Researcher: The target is a TNT domain-containing protein from Segniliparus.

Target sequence: MTEPVAQLNSIPAGEEFDHFGPETGRWLYPKGVSFASRSLPPESLVEPYQTYTATGEPFLPGWGLEESRAVPWFGQPGGGVQYLIVAPPGELPCVESLVLMGVLEPGSWK

Starting binder: SRLYEAFKKVMNERFGIDDEKARRLYNKFRKEHGENGIKIAIRQAETRDDVEAMLKYLEKLLQ

Folding the sequences together gives this model.
Amino acid sequence: MTEPVAQLNSIPAGEEFDHFGPETGRWLYPKGVSFASRSLPPESLVEPYQTYTATGEPFLPGWGLEESRAVPWFGQPGGGVQYLIVAPPGELPCVESLVLMGVLEPGSWK
Amino acid sequence: SRLYEAFKKVMNERFGIDDEKARRLYNKFRKEHGENGIKIAIRQAETRDDVEAMLKYLEKLLQ
């Protein structure tokens, strides 16, 4: 594991992310990072693709993003920045939760 | 070691990979990615939704 990133109270407003797959997924990527750098199976390309923008709203206590760089997998080079959604026990650490919390909003800002 | 035990647990529980195969995979991952890379690989393996694709790839590495 890379060193844990210090937990932030919020993501700077306007920061953009994306995701392949349903909003029950637990991983986010910087918007537009190359597919190969994510070390995802090629099958992910047929999944729904969605972008998100950080609103600047603070995370609830115990929530946050854990930053790392993807390890090579599926014959892909990896090395891209990735964020795992983390949450307190009993919560659902997924994209949908961050949208409902108001931390992220679907789509790009102007 | 604690790192190997964590890796093995994910291999056994998520992928149905036995201890001997888990050891072989661990050694390959350690050699290729180092200890820090294995920690990230464990996080990816335990949290990603693409289980079938991951298993297929892991089985390929064991060939």

Modeller: Every structure and binding effect here is predicted, not measured.

Researcher: The first step changes binder Arg48 to Trp. This loop arginine touches target Trp27 and Leu40 and hydrogen-bonds to the Arg38 and Ser39 backbone. Can I order it without risking binding?

Modeller: No, predicted binding drops sharply, and no reliable pose emerges. The rigid indole may not fit where a flexible chain does.

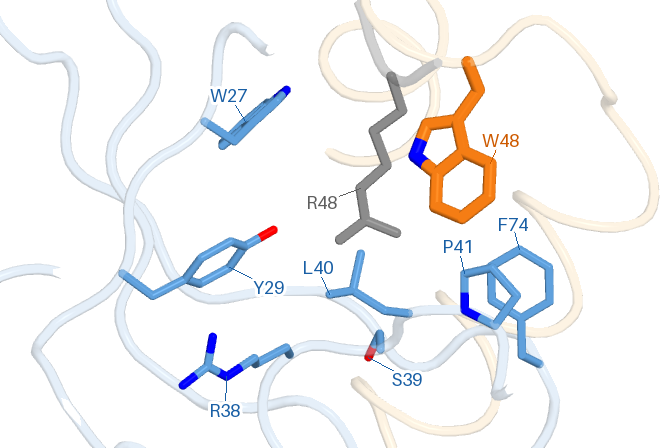
Arg48 to Trp, overlaid on the parent's pose near target Trp27, Arg38 and Ser39, with the old side chain gray, the new orange and target residues blue. The close-ups each come from a single predicted structure, whose polar contacts are dashed; the text counts only contacts that most of the models share.

Researcher: How does His33 to Met with Arg48 to Met compare with the parent? His33, in the second helix, rests on target Pro72.

Modeller: It is predicted to be ahead, and becomes the parent. Met33 reaches target Val71 and Trp73, while Met48 trades backbone bonds for packing on Pro41 and Phe74. Covering this hydrophobic patch probably helps, though neither change is isolated.

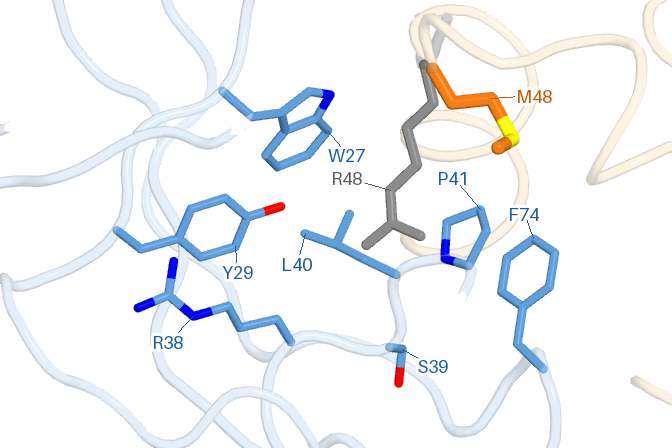
Arg48 to Met, with target Trp27, Pro41 and Phe74.

Researcher: In the third helix, Arg43 forms a salt bridge with target Glu66, and Thr47 touches Arg26 and Leu84 and hydrogen-bonds to Trp27. Is binding gained or reduced with Arg43 to Asn and Thr47 to Lys?

Modeller: Greatly reduced in the prediction, with no dependable pose. Asparagine cannot keep the salt bridge, and lysine may be repelled by target Arg26.

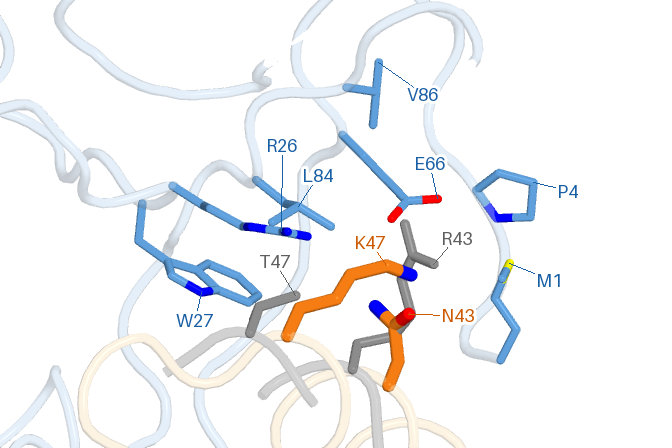
Arg43 to Asn and Thr47 to Lys, with target Arg26, Trp27 and Glu66.

Researcher: Ile40 lies against target Ser68 and Val71. Gln44 touches Trp27 and Trp73 and hydrogen-bonds to Gln82 and the Val71 backbone. After Ile40 to Lys and Gln44 to Ile, does binding go down?

Modeller: Yes, predicted binding falls steeply, leaving the pose uncertain. Isoleucine cannot make those bonds, and lysine puts charge at a hydrophobic contact. Either could be responsible.

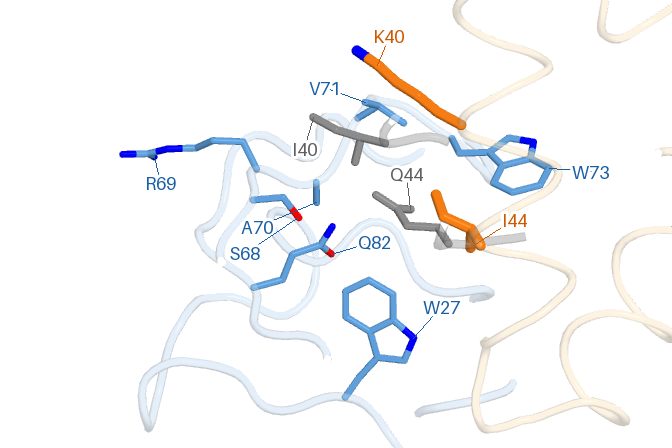
Ile40 to Lys and Gln44 to Ile, with target Ser68, Val71 and Gln82.

Researcher: Ala45 touches target Trp73, and Ala53, in the fourth helix, touches Pro41. Do Ala45 to Ser and Ala53 to Glu improve complementarity?

Modeller: No, modelled binding is far worse, without a convincing pose. Both make nonpolar contacts more polar, and the glutamate may be repelled by target Glu43.

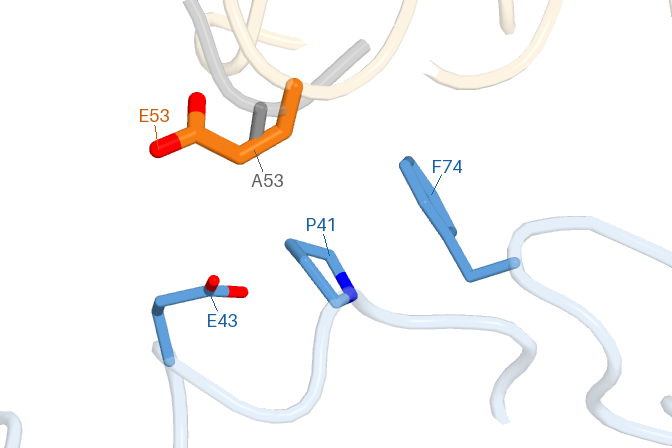
Ala53 to Glu, with target Pro41, Glu43 and Phe74.

Researcher: Can I safely order Phe29 to His with Lys39 to Leu? Phe29 sits against target Trp73, and Lys39 only grazes Met1.

Modeller: No, binding is expected to drop. Leu39 packs on target Met1 and His29 hydrogen-bonds to Trp73, but binder Met33 leaves that ring. Hydrophobic cover may be worth more there than a hydrogen bond.

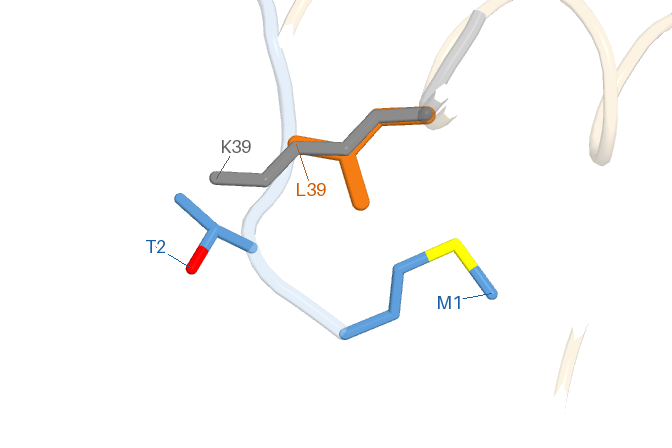
Lys39 to Leu, with target Met1 and Thr2.

Researcher: How does Ala45 to Ser, again beside target Trp73, compare when paired with Asp50 to Phe? Asp50 just brushes target Pro41 and Glu43.

Modeller: It is predicted to fall behind the parent. Phe50 meets target Pro41, but Ser45 scarcely reaches Trp73, and binder Met33 and Gln44 stop packing on it. That loss plausibly outweighs the gain.

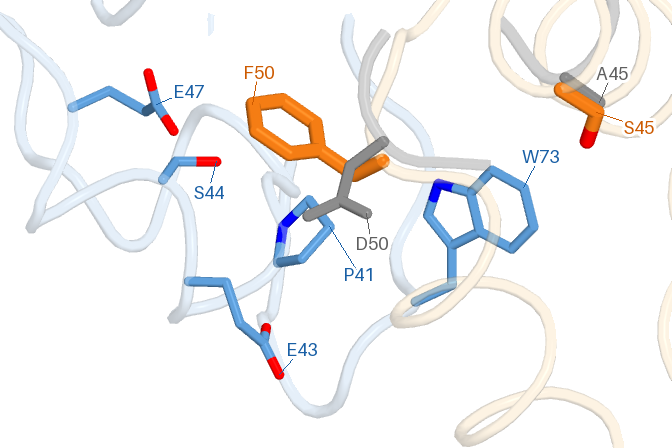
Ala45 to Ser and Asp50 to Phe, with target Pro41, Glu43 and Trp73.

Researcher: Is binding gained or reduced with Ile40 to Thr and Tyr57 to Glu? Ile40 contacts target Ser68 and Val71, and Tyr57 lies on Trp73 and Phe74.

Modeller: Reduced, by prediction. Thr40 keeps only target Val71. Glu57 touches Pro41, Pro42 and Phe74 but loses Trp73 and approaches target Glu43, where like charges probably repel.

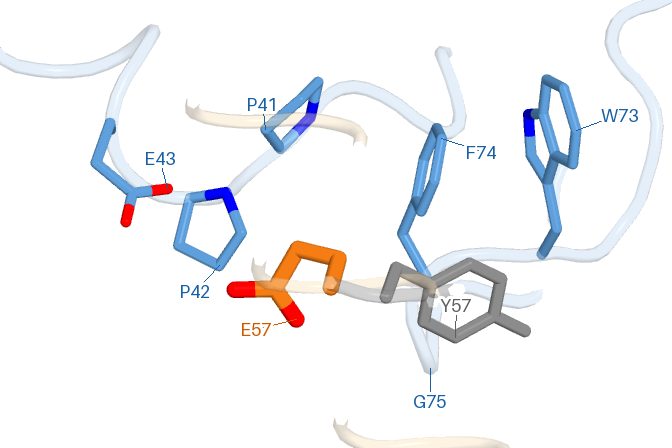
Tyr57 to Glu, with target Glu43, Trp73 and Phe74.

Researcher: Does binding fall after Gln44 to Glu and Ala45 to Leu? Both touch target Trp73, and Gln44 bonds to Val71 and Gln82.

Modeller: No, predicted binding rises, making this the parent. Glu44 keeps those bonds and adds one to target Trp73, while Leu45 packs on the ring. An acceptor for the indole NH and a larger hydrophobic neighbour could both help.

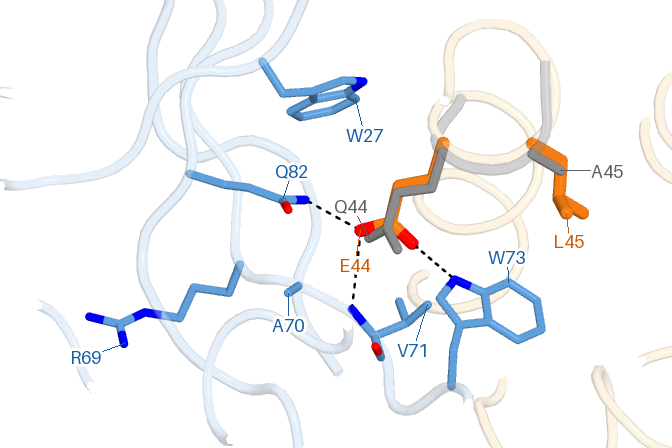
Gln44 to Glu and Ala45 to Leu, with target Val71, Trp73 and Gln82.

Researcher: Do Ile40 to His and Met54 to Glu improve the fit? Ile40 now touches target Thr2, Ser68 and Val71, and Met54 covers Trp73 and Phe74.

Modeller: No, computed binding is much worse, and no pose is trustworthy. Putting polar groups at two hydrophobic contacts is the likely cost.

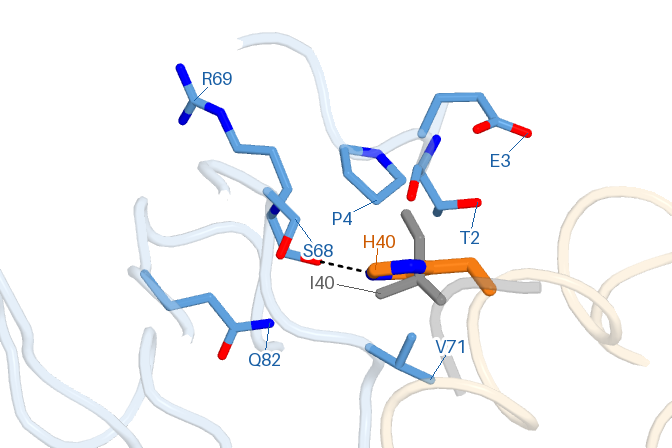
Ile40 to His, with target Thr2, Ser68 and Val71.

Researcher: Can I order Glu44 to Gln with Ala53 to Thr without losing binding? Glu44 bonds to target Val71, Trp73 and Gln82, and Ala53 touches Pro41.

Modeller: No, predicted binding declines. Gln44 loses the bond to target Trp73, which may matter. Thr53 still touches Pro41, but branched threonine suits a helix less than alanine.

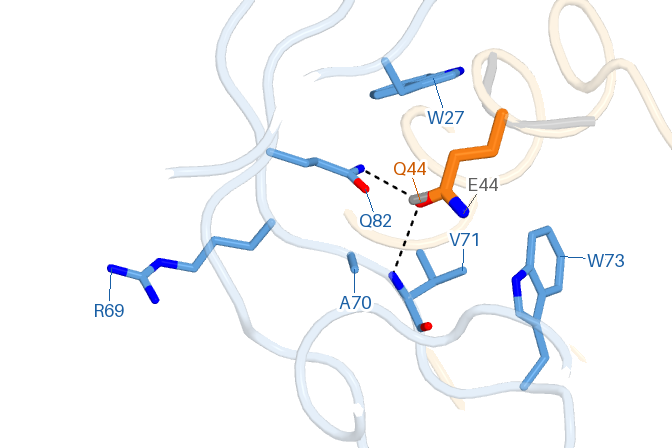
Glu44 to Gln, with target Val71, Trp73 and Gln82.

Researcher: How does Phe29 to Leu with Met48 to Arg stack up? Phe29 touches target Trp73, while Met48 now only skims Trp27.

Modeller: Ahead in the prediction, so both carry forward. Leu29 keeps target Trp73, and Arg48 packs on Trp27 and bonds to the Ser39 backbone. With methionine contributing little by now, arginine may anchor the loop better.

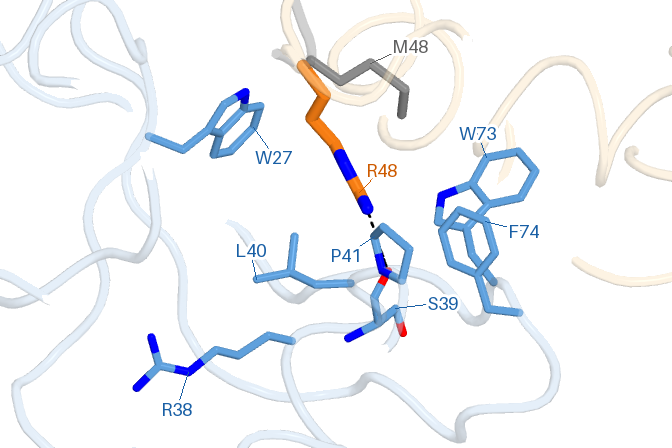
Met48 to Arg, with target Trp27 and Ser39.

Researcher: Is binding gained or reduced by Met54 to Arg alone, where methionine meets target Trp73 and Phe74?

Modeller: The model says reduced. Arg54 touches both rings and binder Arg48 gains hydrogen bonds, but binder Leu29, Met33 and Ala41 all lose target Trp73. The longer, charged chain seems to unsettle that cluster.

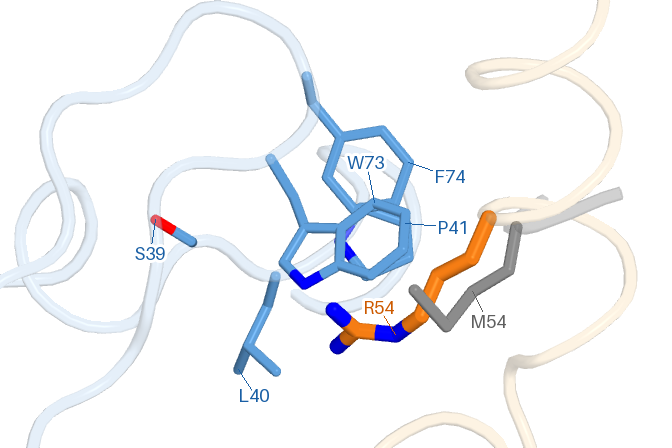
Met54 to Arg, with target Trp73 and Phe74.

Researcher: Does binding go down after Glu44 to Arg and Met54 to Ile? Glu44 bonds to target Val71, Trp73 and Gln82, and Met54 spans Trp73 and Phe74.

Modeller: Yes, the predicted loss is large. Arg44 keeps its bond to target Gln82 but swaps those to Val71 and Trp73 for the Arg38 and Ser39 backbone, apparently displacing binder Arg48 from Ser39. Ile54 reaches only Phe74.

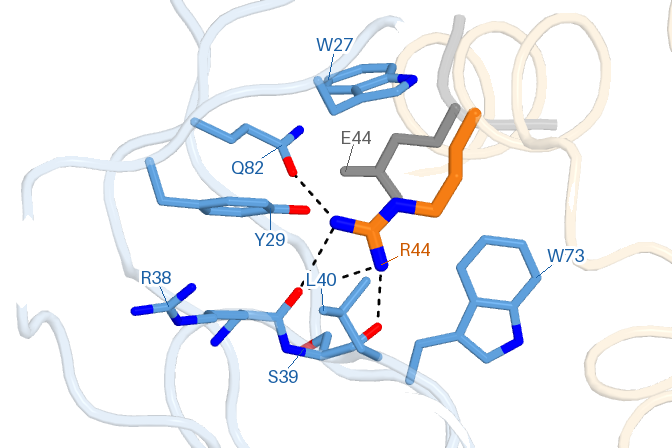
Glu44 to Arg, with target Arg38, Ser39, Trp73 and Gln82.

Researcher: Does Asn27 to Asp improve complementarity? This second-helix residue has no lasting target contact.

Modeller: Predicted binding improves, and this becomes the parent. Asp27 has no lasting contact either, so the interface doesn't explain the gain.

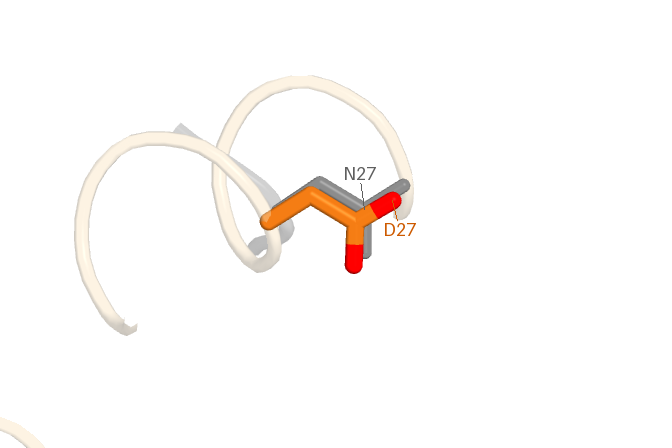
Asn27 to Asp, with no target residue close enough to draw.

Researcher: Is Met33 to His with Glu44 to Gln safe to order? Met33 touches target Val71 and Trp73, and Glu44 bonds to both and to Gln82.

Modeller: No, binding is expected to weaken. Gln44 keeps all the bonds this time, while His33 exchanges target Trp73 for Pro72. Lost cover on the tryptophan, or the lost charge, could explain it.

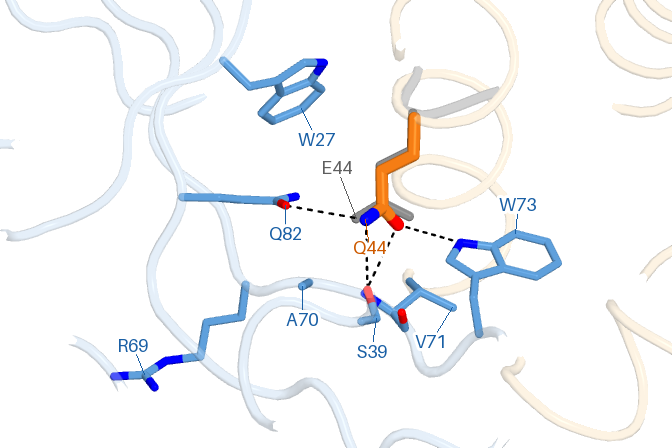
Glu44 to Gln, with target Val71, Trp73 and Gln82.

Researcher: How does Leu29 to Phe with Gly37 to Lys compare? Leu29 touches target Trp73, and Gly37 hardly reaches Val71.

Modeller: It trails the parent in predicted binding. Both positions keep much the same contacts, so the reason is unclear.

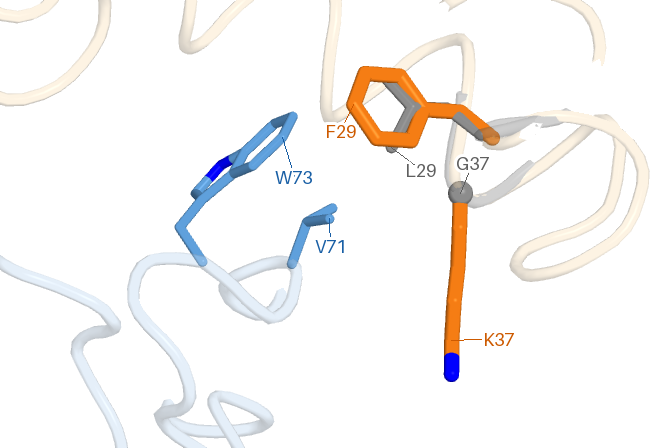
Leu29 to Phe and Gly37 to Lys, with target Val71 and Trp73.

Researcher: Which design is best overall?

Modeller: The parent from the Asn27 to Asp step, which also carries Leu29, Met33, Glu44 and Leu45. It is predicted to bind far better than the start, with a confidently modelled interface.

Final binder: SRLYEAFKKVMNERFGIDDEKARRLYDKLRKEMGENGIKIAIRELETRDDVEAMLKYLEKLLQ

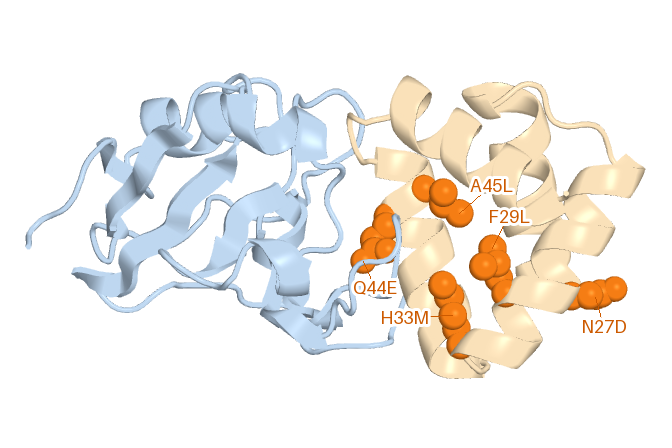
The final complex, with the target pale blue, the binder pale orange and side chains that differ from the start as orange spheres.

Researcher: What does this target want from a binder?

Modeller: The predictions favor hydrophobic cover around target Trp73, from binder Leu29, Met33, Ala41, Leu45, Met54 and Tyr57, the last two also covering Phe74. They favor Ile40 against target Val71 and a small Ala53 against Pro41.

The favored polar anchors are binder Glu44 bonding to target Val71, Trp73 and Gln82, Arg43 pairing with Glu66, Thr47 bonding to Trp27, and Arg48 reaching the Ser39 backbone. Asp27 is preferred for reasons unknown.

They disfavor tryptophan at binder position 48, arginine at 54, and designs that uncover target Trp73, make position 40 polar, put isoleucine or arginine at 44, or bring glutamate near target Glu43. Most changes come in pairs, so individual preferences remain inferences.